User: The target is ubiquitinyl hydrolase 1 from Trichostrongylidae, possibly just one domain: MIPKECVYENPTDLLETYSDIRLIRRDGNCFYRAVLVAQIELMLNDREECARFEQISRGWQDRLIKLGYPDFTTTDFCEVFYKWMTPIWTHQADRKKIFEDLNDDGEANYLIIFLRLITAGFLKEHSEEYAPFIEDSSLADYCTTEIESMWKDADHLAVTGLVNAIGQSIRVQYMDQNAAPNGGLYYDFPPDRTEAPRITLLYRPGHYDLVYRR
The starting design is a 69-residue minibinder: MQMTKSEYREFFAQFISAFFEFFDEIYEAIKSSSDSSDEDIEELRKIFRKFFRFWNNPDNGEFKLSFLR

In silico complex, binder last:
Amino acid sequence: MIPKECVYENPTDLLETYSDIRLIRRDGNCFYRAVLVAQIELMLNDREECARFEQISRGWQDRLIKLGYPDFTTTDFCEVFYKWMTPIWTHQADRKKIFEDLNDDGEANYLIIFLRLITAGFLKEHSEEYAPFIEDSSLADYCTTEIESMWKDADHLAVTGLVNAIGQSIRVQYMDQNAAPNGGLYYDFPPDRTEAPRITLLYRPGHYDLVYRR
Amino acid sequence: MQMTKSEYREFFAQFISAFFEFFDEIYEAIKSSSDSSDEDIEELRKIFRKFFRFWNNPDNGEFKLSFLR
């Protein structure tokens, strides 16, 4: 189960900023699962966010096919994702059913693979910008092994790809002071936005949990 | 042979890519026959979805790891 929990179980420094934590399974999908849960929670309380996310999500099927992803499996992942999301997008969601499904790995991983595919899709659409960050392989090979493969931890490039693919911003809050890439306490993806991100993840080496501001 | 959950996930990732290709090959064969029906394609999707849900549940992987011992 992925319940929302009180942050009092976290280090004292974080208790001044965050009131609640949702502990995410430590299985290599944690970043994608955390973002999925957080995005769903935003949509359950924001009809404009529903419309925005539906439009961008439905646009990805054709974009992935154009990039050369296989027709049958790509269509299946997209159709499963769209069908599952439809009650939320039409404001007819059964919250109990939604969170039961998010705790069922068979169902949840079906949704996660869609997020992994569009992450890879975004990076491939912008290959000239992102390929230079990959030292040991092509962008295509990196996407296959590190993004599209289930249970592979998200690195900095994967985080960048997903947030841009869904048009959402996230804050990554680091446990250790100055552990963020910029030497600070947190790092925003994408950087340099004027508005604070609506989703905040707590990062520990190799793991992401979902946290909520006081 | 016994696998850790980590070893199982790595094995599954390699296997699943080949399995996706297999399903895409079957799909193209069905389409090219021109005699196929939408019902044939829908049945293929049901089989694919059952496979994906089963293999992507770590609890099911634990069962399979025990069975392979």
């Amino acid at each position: 189960m992925i319940p929302k929990e009180c942050v009092y179980e976290n280090p004292t420094d974080l208790l001044e900023t965050y009131s609640d934590i949702r502990l995410i399974r430590r299985d290599g999908n944690c970043f994608y699962r955390a973002v999925l849960v957080a995005q769903i929670e935003l949509m359950l309380n924001d009809r404009e966010e529903c419309a925005r996310f539906e439009q961008i999500s439905r646009g990805w099927q054709d974009r992935l096919i154009k990039l050369g992803y296989p027709d049958f499996t790509t269509t299946d992942f997209c159709e499963v994702f769209y069908k599952w999301m439809t009650p939320i997008w039409t404001h007819q969601a059964d919250r109990k059913k939604i969170f039961e499904d998010l705790n069922d790995d068979g169902e949840a991983n079906y949704l996660i693979i869609f997020l992994r595919l569009i992450t890879a899709g975004f990076l491939k659409e912008h290959s000239e910008e992102y390929a230079p960050f990959i030292e040991d392989s092509s962008l295509a090979d990196y996407c296959t092994t590190e993004i599209e493969s289930m249970w592979k931890d998200a690195d900095h490039l994967a985080v960048t790809g997903l947030v841009n693919a869904i048009g959402q911003s996230i804050r990554v809050q680091y446990m250790d002071q100055n552990a963020a890439p910029n030497g600070g306490l947190y790092y925003d993806f994408p950087p340099d936005r004027t508005e604070a991100p609506r989703i905040t993840l707590l990062y520990r080496p190799g793991h992401y949990d979902l946290v909520y501001r006081r | 042979m016994q696998m850790t959950k980590s070893e199982y996930r790595e094995f599954f990732a390699q296997f699943i890519s080949a399995f996706f290709e297999f399903f895409d090959e079957i799909y193209e064969a069905i389409k090219s026959s021109s005699d196929s029906s939408d019902e044939d394609i829908e049945e293929l999707r049901k089989i694919f979805r059952k496979f994906f849900r089963f293999w992507n549940n770590p609890d099911n992987g634990e069962f399979k790891l025990s069975f392979l011992r």
Where does it sit?

Advisor: Its first two helices cover a largely helical site that includes the target's Phe72, Asp76, Phe77 and Tyr110, with Trp151 in a loop. All structures and outcomes here are computed predictions, not measurements.

User: What does the first step, R53M+N57Y, do to the binder?

Advisor: It is predicted to weaken binding. Binder Arg53 originally lies against target Gly106 and Tyr110 and pairs with Glu107, while Asn57 only grazes the site. Methionine cannot form that salt bridge, a possible cause, though the variant has no reliable placement.

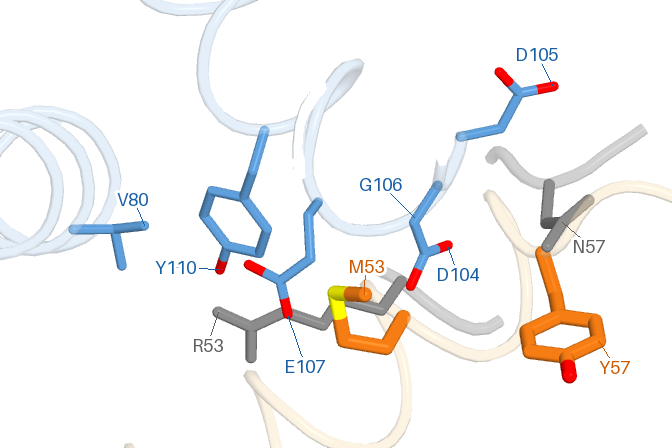
R53M+N57Y, overlaid on the earlier pose near Glu107 and Tyr110, with old side chains gray, new ones orange and target residues blue. These views use one predicted model apiece and draw its polar contacts as dashes; a bond that most other predictions lack is treated as absent in the text.

User: And R9A+Y27N?

Advisor: This underperforms in silico. Binder Arg9 rests on target Asp27 and Trp151, and binder Tyr27 on Asp71 and Phe72. Smaller side chains probably cover less, but the new pose is uncertain.

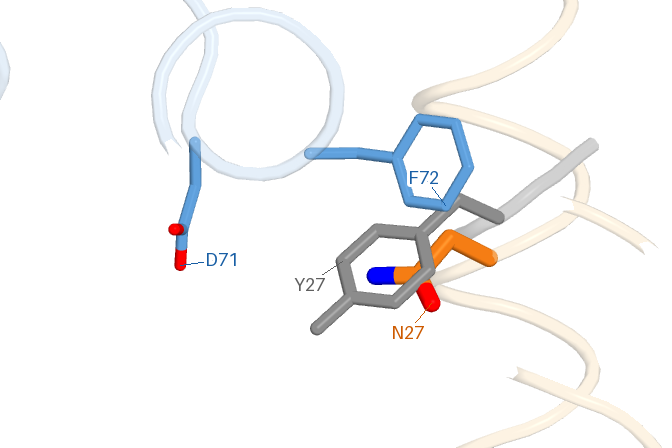
Y27N beside target Asp71 and Phe72.

User: What about F12M+N56T?

Advisor: Predicted affinity increases greatly, making this the baseline. Met12 only brushes target Trp151, where phenylalanine packed, but binder Ile16 now meets that ring. Thr56 keeps the backbone hydrogen bond to target Asn109 and adds packing against it. The fit may be snugger, though neither mutation can be credited alone.

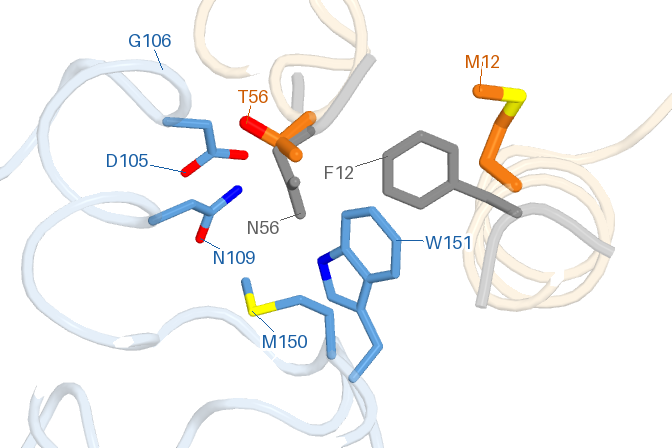
F12M+N56T near target Asn109 and Trp151.

User: How does R9Y+F23A+L44V+R45Q fare?

Advisor: It is less likely to bind, by the model. Tyr9 keeps arginine's packing partners, and Ala23 and Val44 still reach target Phe72. Gln45 trades the salt bridge with target Asp76 for a hydrogen bond and loses its bond to the Phe72 backbone. Lost charge and thinner packing may both contribute.

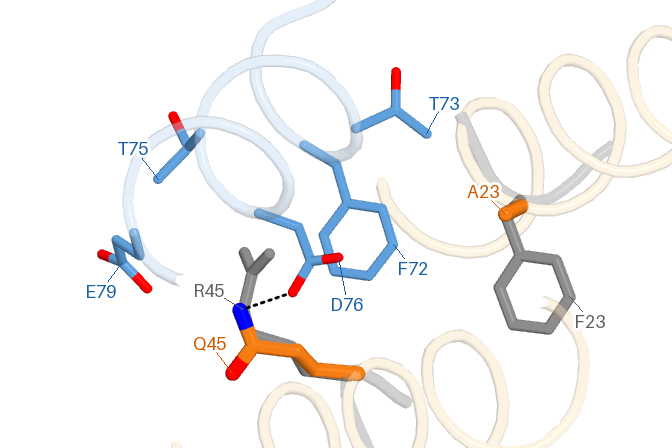
F23A+R45Q near target Phe72 and Asp76.

User: And L44V+G61Q?

Advisor: This outperforms in silico and becomes the baseline. Valine touches target Phe72 as leucine did, and binder position 61 has no lasting contact either way. Binder Arg9 gains a hydrogen bond to the target's Arg26 backbone, while some packing elsewhere goes. The contacts leave the gain largely unexplained.

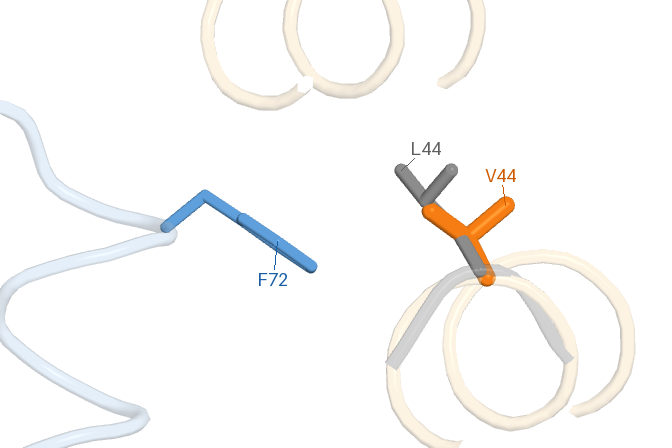
L44V beside target Phe72.

User: What happens with A13K+F48K?

Advisor: Predicted affinity decreases sharply. In the baseline, Ala13 sits against target Trp151, and Phe48 nestles among target Phe72, Thr73, Asp76 and Phe77. No dependable pose emerges, but burying lysine's charge between aromatic rings is probably costly.

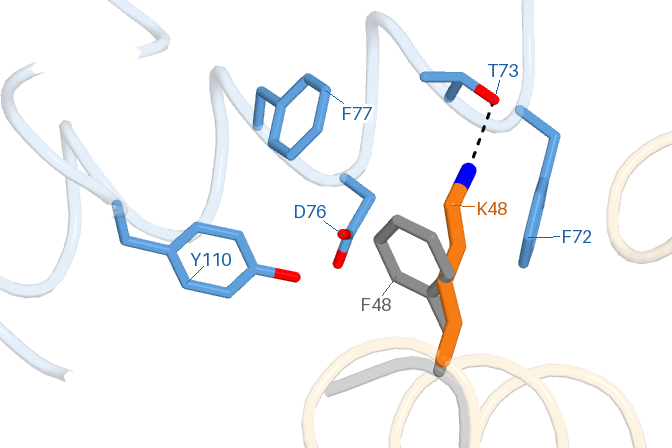
F48K among target Phe72, Asp76 and Phe77.

User: And E25D+F48H?

Advisor: The pair is predicted to weaken binding greatly. Binder position 25 stays off the interface. His48 keeps phenylalanine's neighbors and adds a hydrogen bond to target Asp76, yet binder Asp24 loses its packing and side-chain bond with target Thr73, and Arg9 its backbone partner. A polar ring may suit this hydrophobic spot poorly.

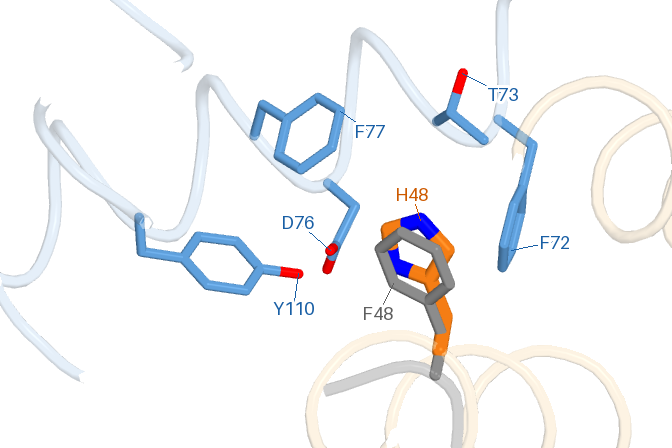
F48H near target Thr73, Asp76 and Phe77.

User: What does M12L+A13E do?

Advisor: It underperforms badly in silico. Both positions still touch target Trp151, but binder Arg9 loses its bond to target Arg26. Glutamate's charge or leucine's branching may sit awkwardly against the ring.

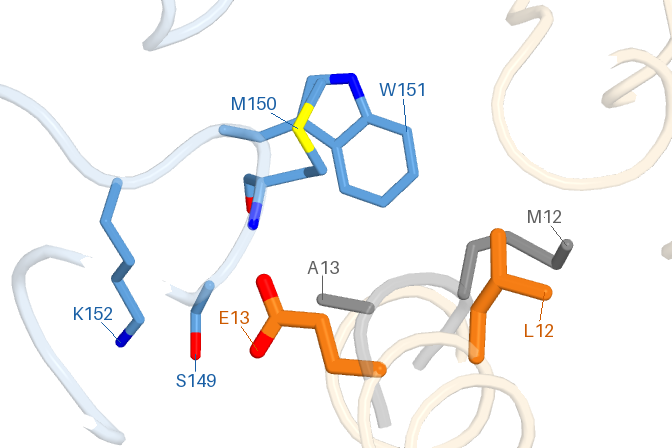
M12L+A13E beside target Trp151.

User: How about Y27M+R45H+F48G+F52W?

Advisor: By the model, it is far less likely to bind, and its placement is unresolved. The mutations remove Tyr27's hydroxyl, bonded to target Asp71, Arg45's firm charge beside Asp76, and the Phe48 ring. They also enlarge Phe52, which fits against target Phe77, Asn109, Tyr110 and Ile113. Any of these could matter.

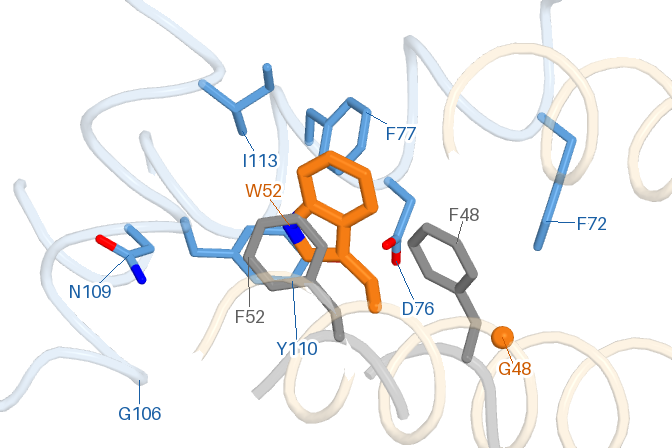
F48G+F52W near target Phe77, Tyr110 and Ile113.

User: And F48L+P58L?

Advisor: Predicted affinity decreases. Leu48 retains target Phe72 and Asp76 but no longer reaches Thr73 or Phe77, suggesting it underfills the space. Binder position 58 shifts from target Asp105 to Trp151, and Arg9's bond to target Arg26 disappears.

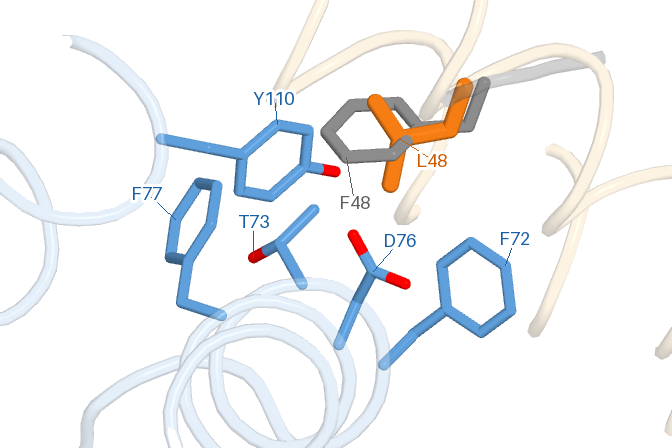
F48L near target Phe72 and Phe77.

User: What about R53E+P58M?

Advisor: This is predicted to weaken binding substantially. Glu53 keeps only target Gly106, losing Tyr110 and the salt bridge with Glu107, which it probably repels. Met58 also leaves target Asp105 for Trp151, so the blame may be shared.

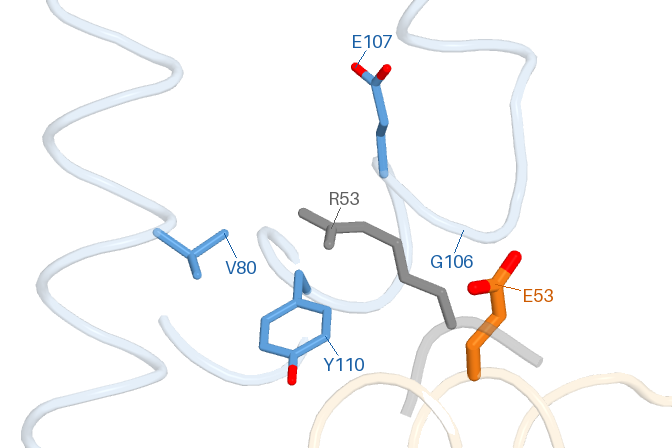
R53E near target Gly106, Glu107 and Tyr110.

User: And A13L+R49Q?

Advisor: It underperforms in silico. Leu13 extends beyond target Trp151 to Ser149 and Met150. Gln49 replaces salt bridges to target Asp76 and Glu79 with a hydrogen bond to Asp76. Binder Arg45 picks up Glu79, but both it and Arg9 lose bonds to the target backbone, perhaps because leucine's bulk nudges the binder.

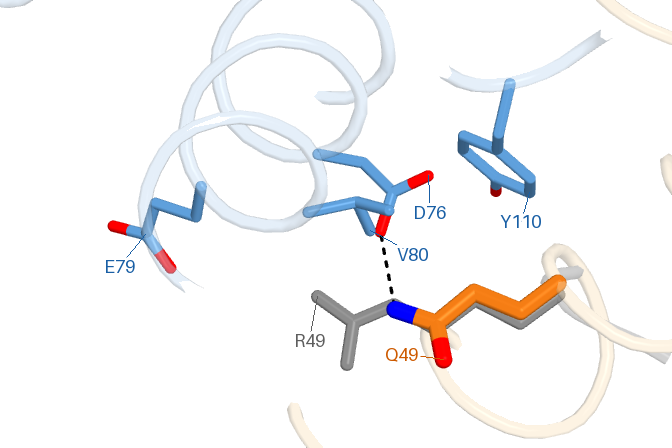
R49Q near target Asp76 and Glu79.

User: How does S17N+F20I+R49Q+F51L do?

Advisor: Predicted affinity increases, and this becomes the baseline. Asn17 hydrogen-bonds to target Ser149, where serine had no stable contact. Ile20 keeps target Phe77 and adds Thr73, while position 51 stays clear of the target. Gln49 again swaps its salt bridges for a bond to Asp76, so those bridges seem dispensable here, and Leu13 looks the likelier problem in the previous step.

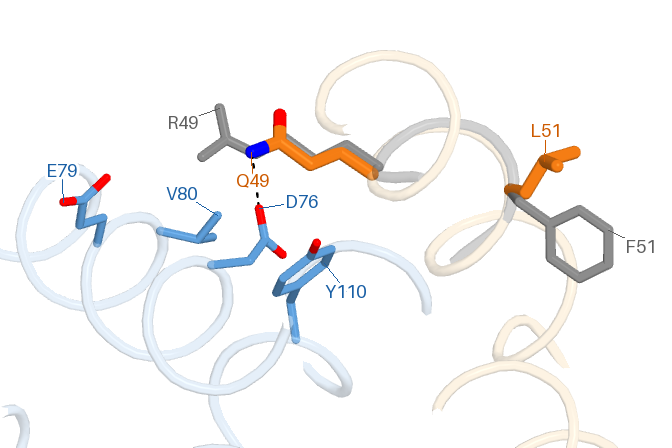
R49Q+F51L with target Asp76, Glu79 and Tyr110.

User: And I20F+K31Q+V44H+F48W?

Advisor: The model makes it much less likely to bind and finds no trustworthy pose. Position 20 regains a previously tolerated ring, and Lys31 had no persistent contact. Histidine brings polarity where Val44 met target Phe72, and tryptophan may overfill Phe48's space.

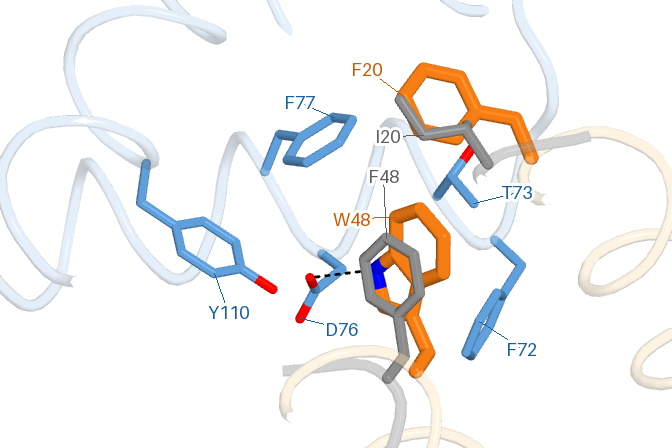
I20F+F48W near target Phe72, Thr73 and Phe77.

User: What about A13S+N17D+F23R+D24N?

Advisor: It underperforms heavily in silico. Ser13 exchanges packing on target Trp151 for a bond to the Met150 backbone, Asp17 keeps the Ser149 bond, and Arg23 adds a salt bridge to Asp76. However, Asn24 loses packing and a backbone bond at target Thr73, binder Tyr27 lets go of Asp71, and Val44 leaves Phe72. The new polar contacts apparently cannot compensate.

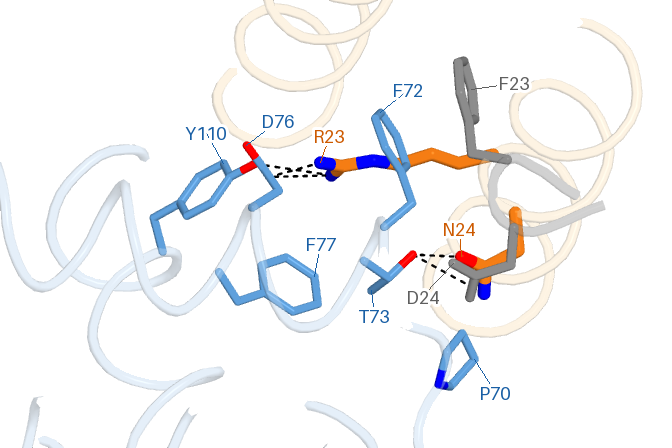
F23R+D24N near target Phe72, Thr73 and Asp76.

User: Which design comes out best?

Advisor: The one carrying F12M+N56T, L44V+G61Q and S17N+F20I+R49Q+F51L, which far outperforms the start in silico and has a confidently predicted interface: MQMTKSEYREFMAQFINAFIEFFDEIYEAIKSSSDSSDEDIEEVRKIFQKLFRFWTNPDNQEFKLSFLR

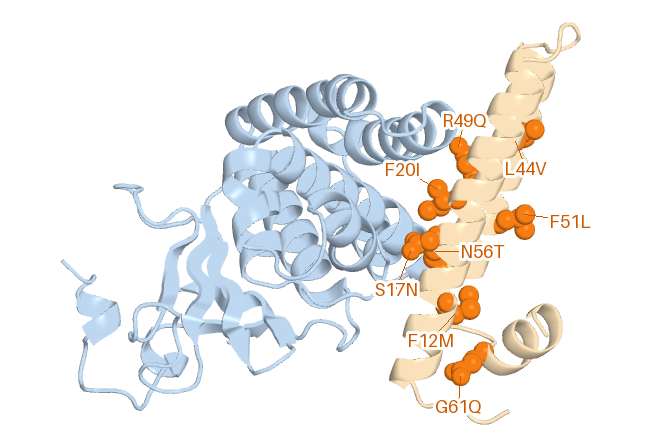
The final complex, with the target pale blue, the binder pale orange and mutated side chains as orange spheres.

User: So what does this target want?

Advisor: The predictions favor hydrophobic cover over its aromatic residues: binder Phe48, Phe52 and Ile20 around Phe77, Phe23 and Val44 on Phe72, and Met12, a small Ala13 and Ile16 against Trp151.

Around these, they favor matched polar partners: binder Arg45 and Gln49 for target Asp76, Arg53 for Glu107, Asp24 for Thr73, Tyr27 for Asp71, Asn17 for Ser149, Thr56 for Asn109, and Arg9 for the Arg26 backbone.

They disfavor replacing binder Phe48, putting bulk or polarity at position 13, removing the positive charge at 45 or 53, and gaining polar contacts at the expense of packing. Since mutations always come in groups, each preference remains an inference.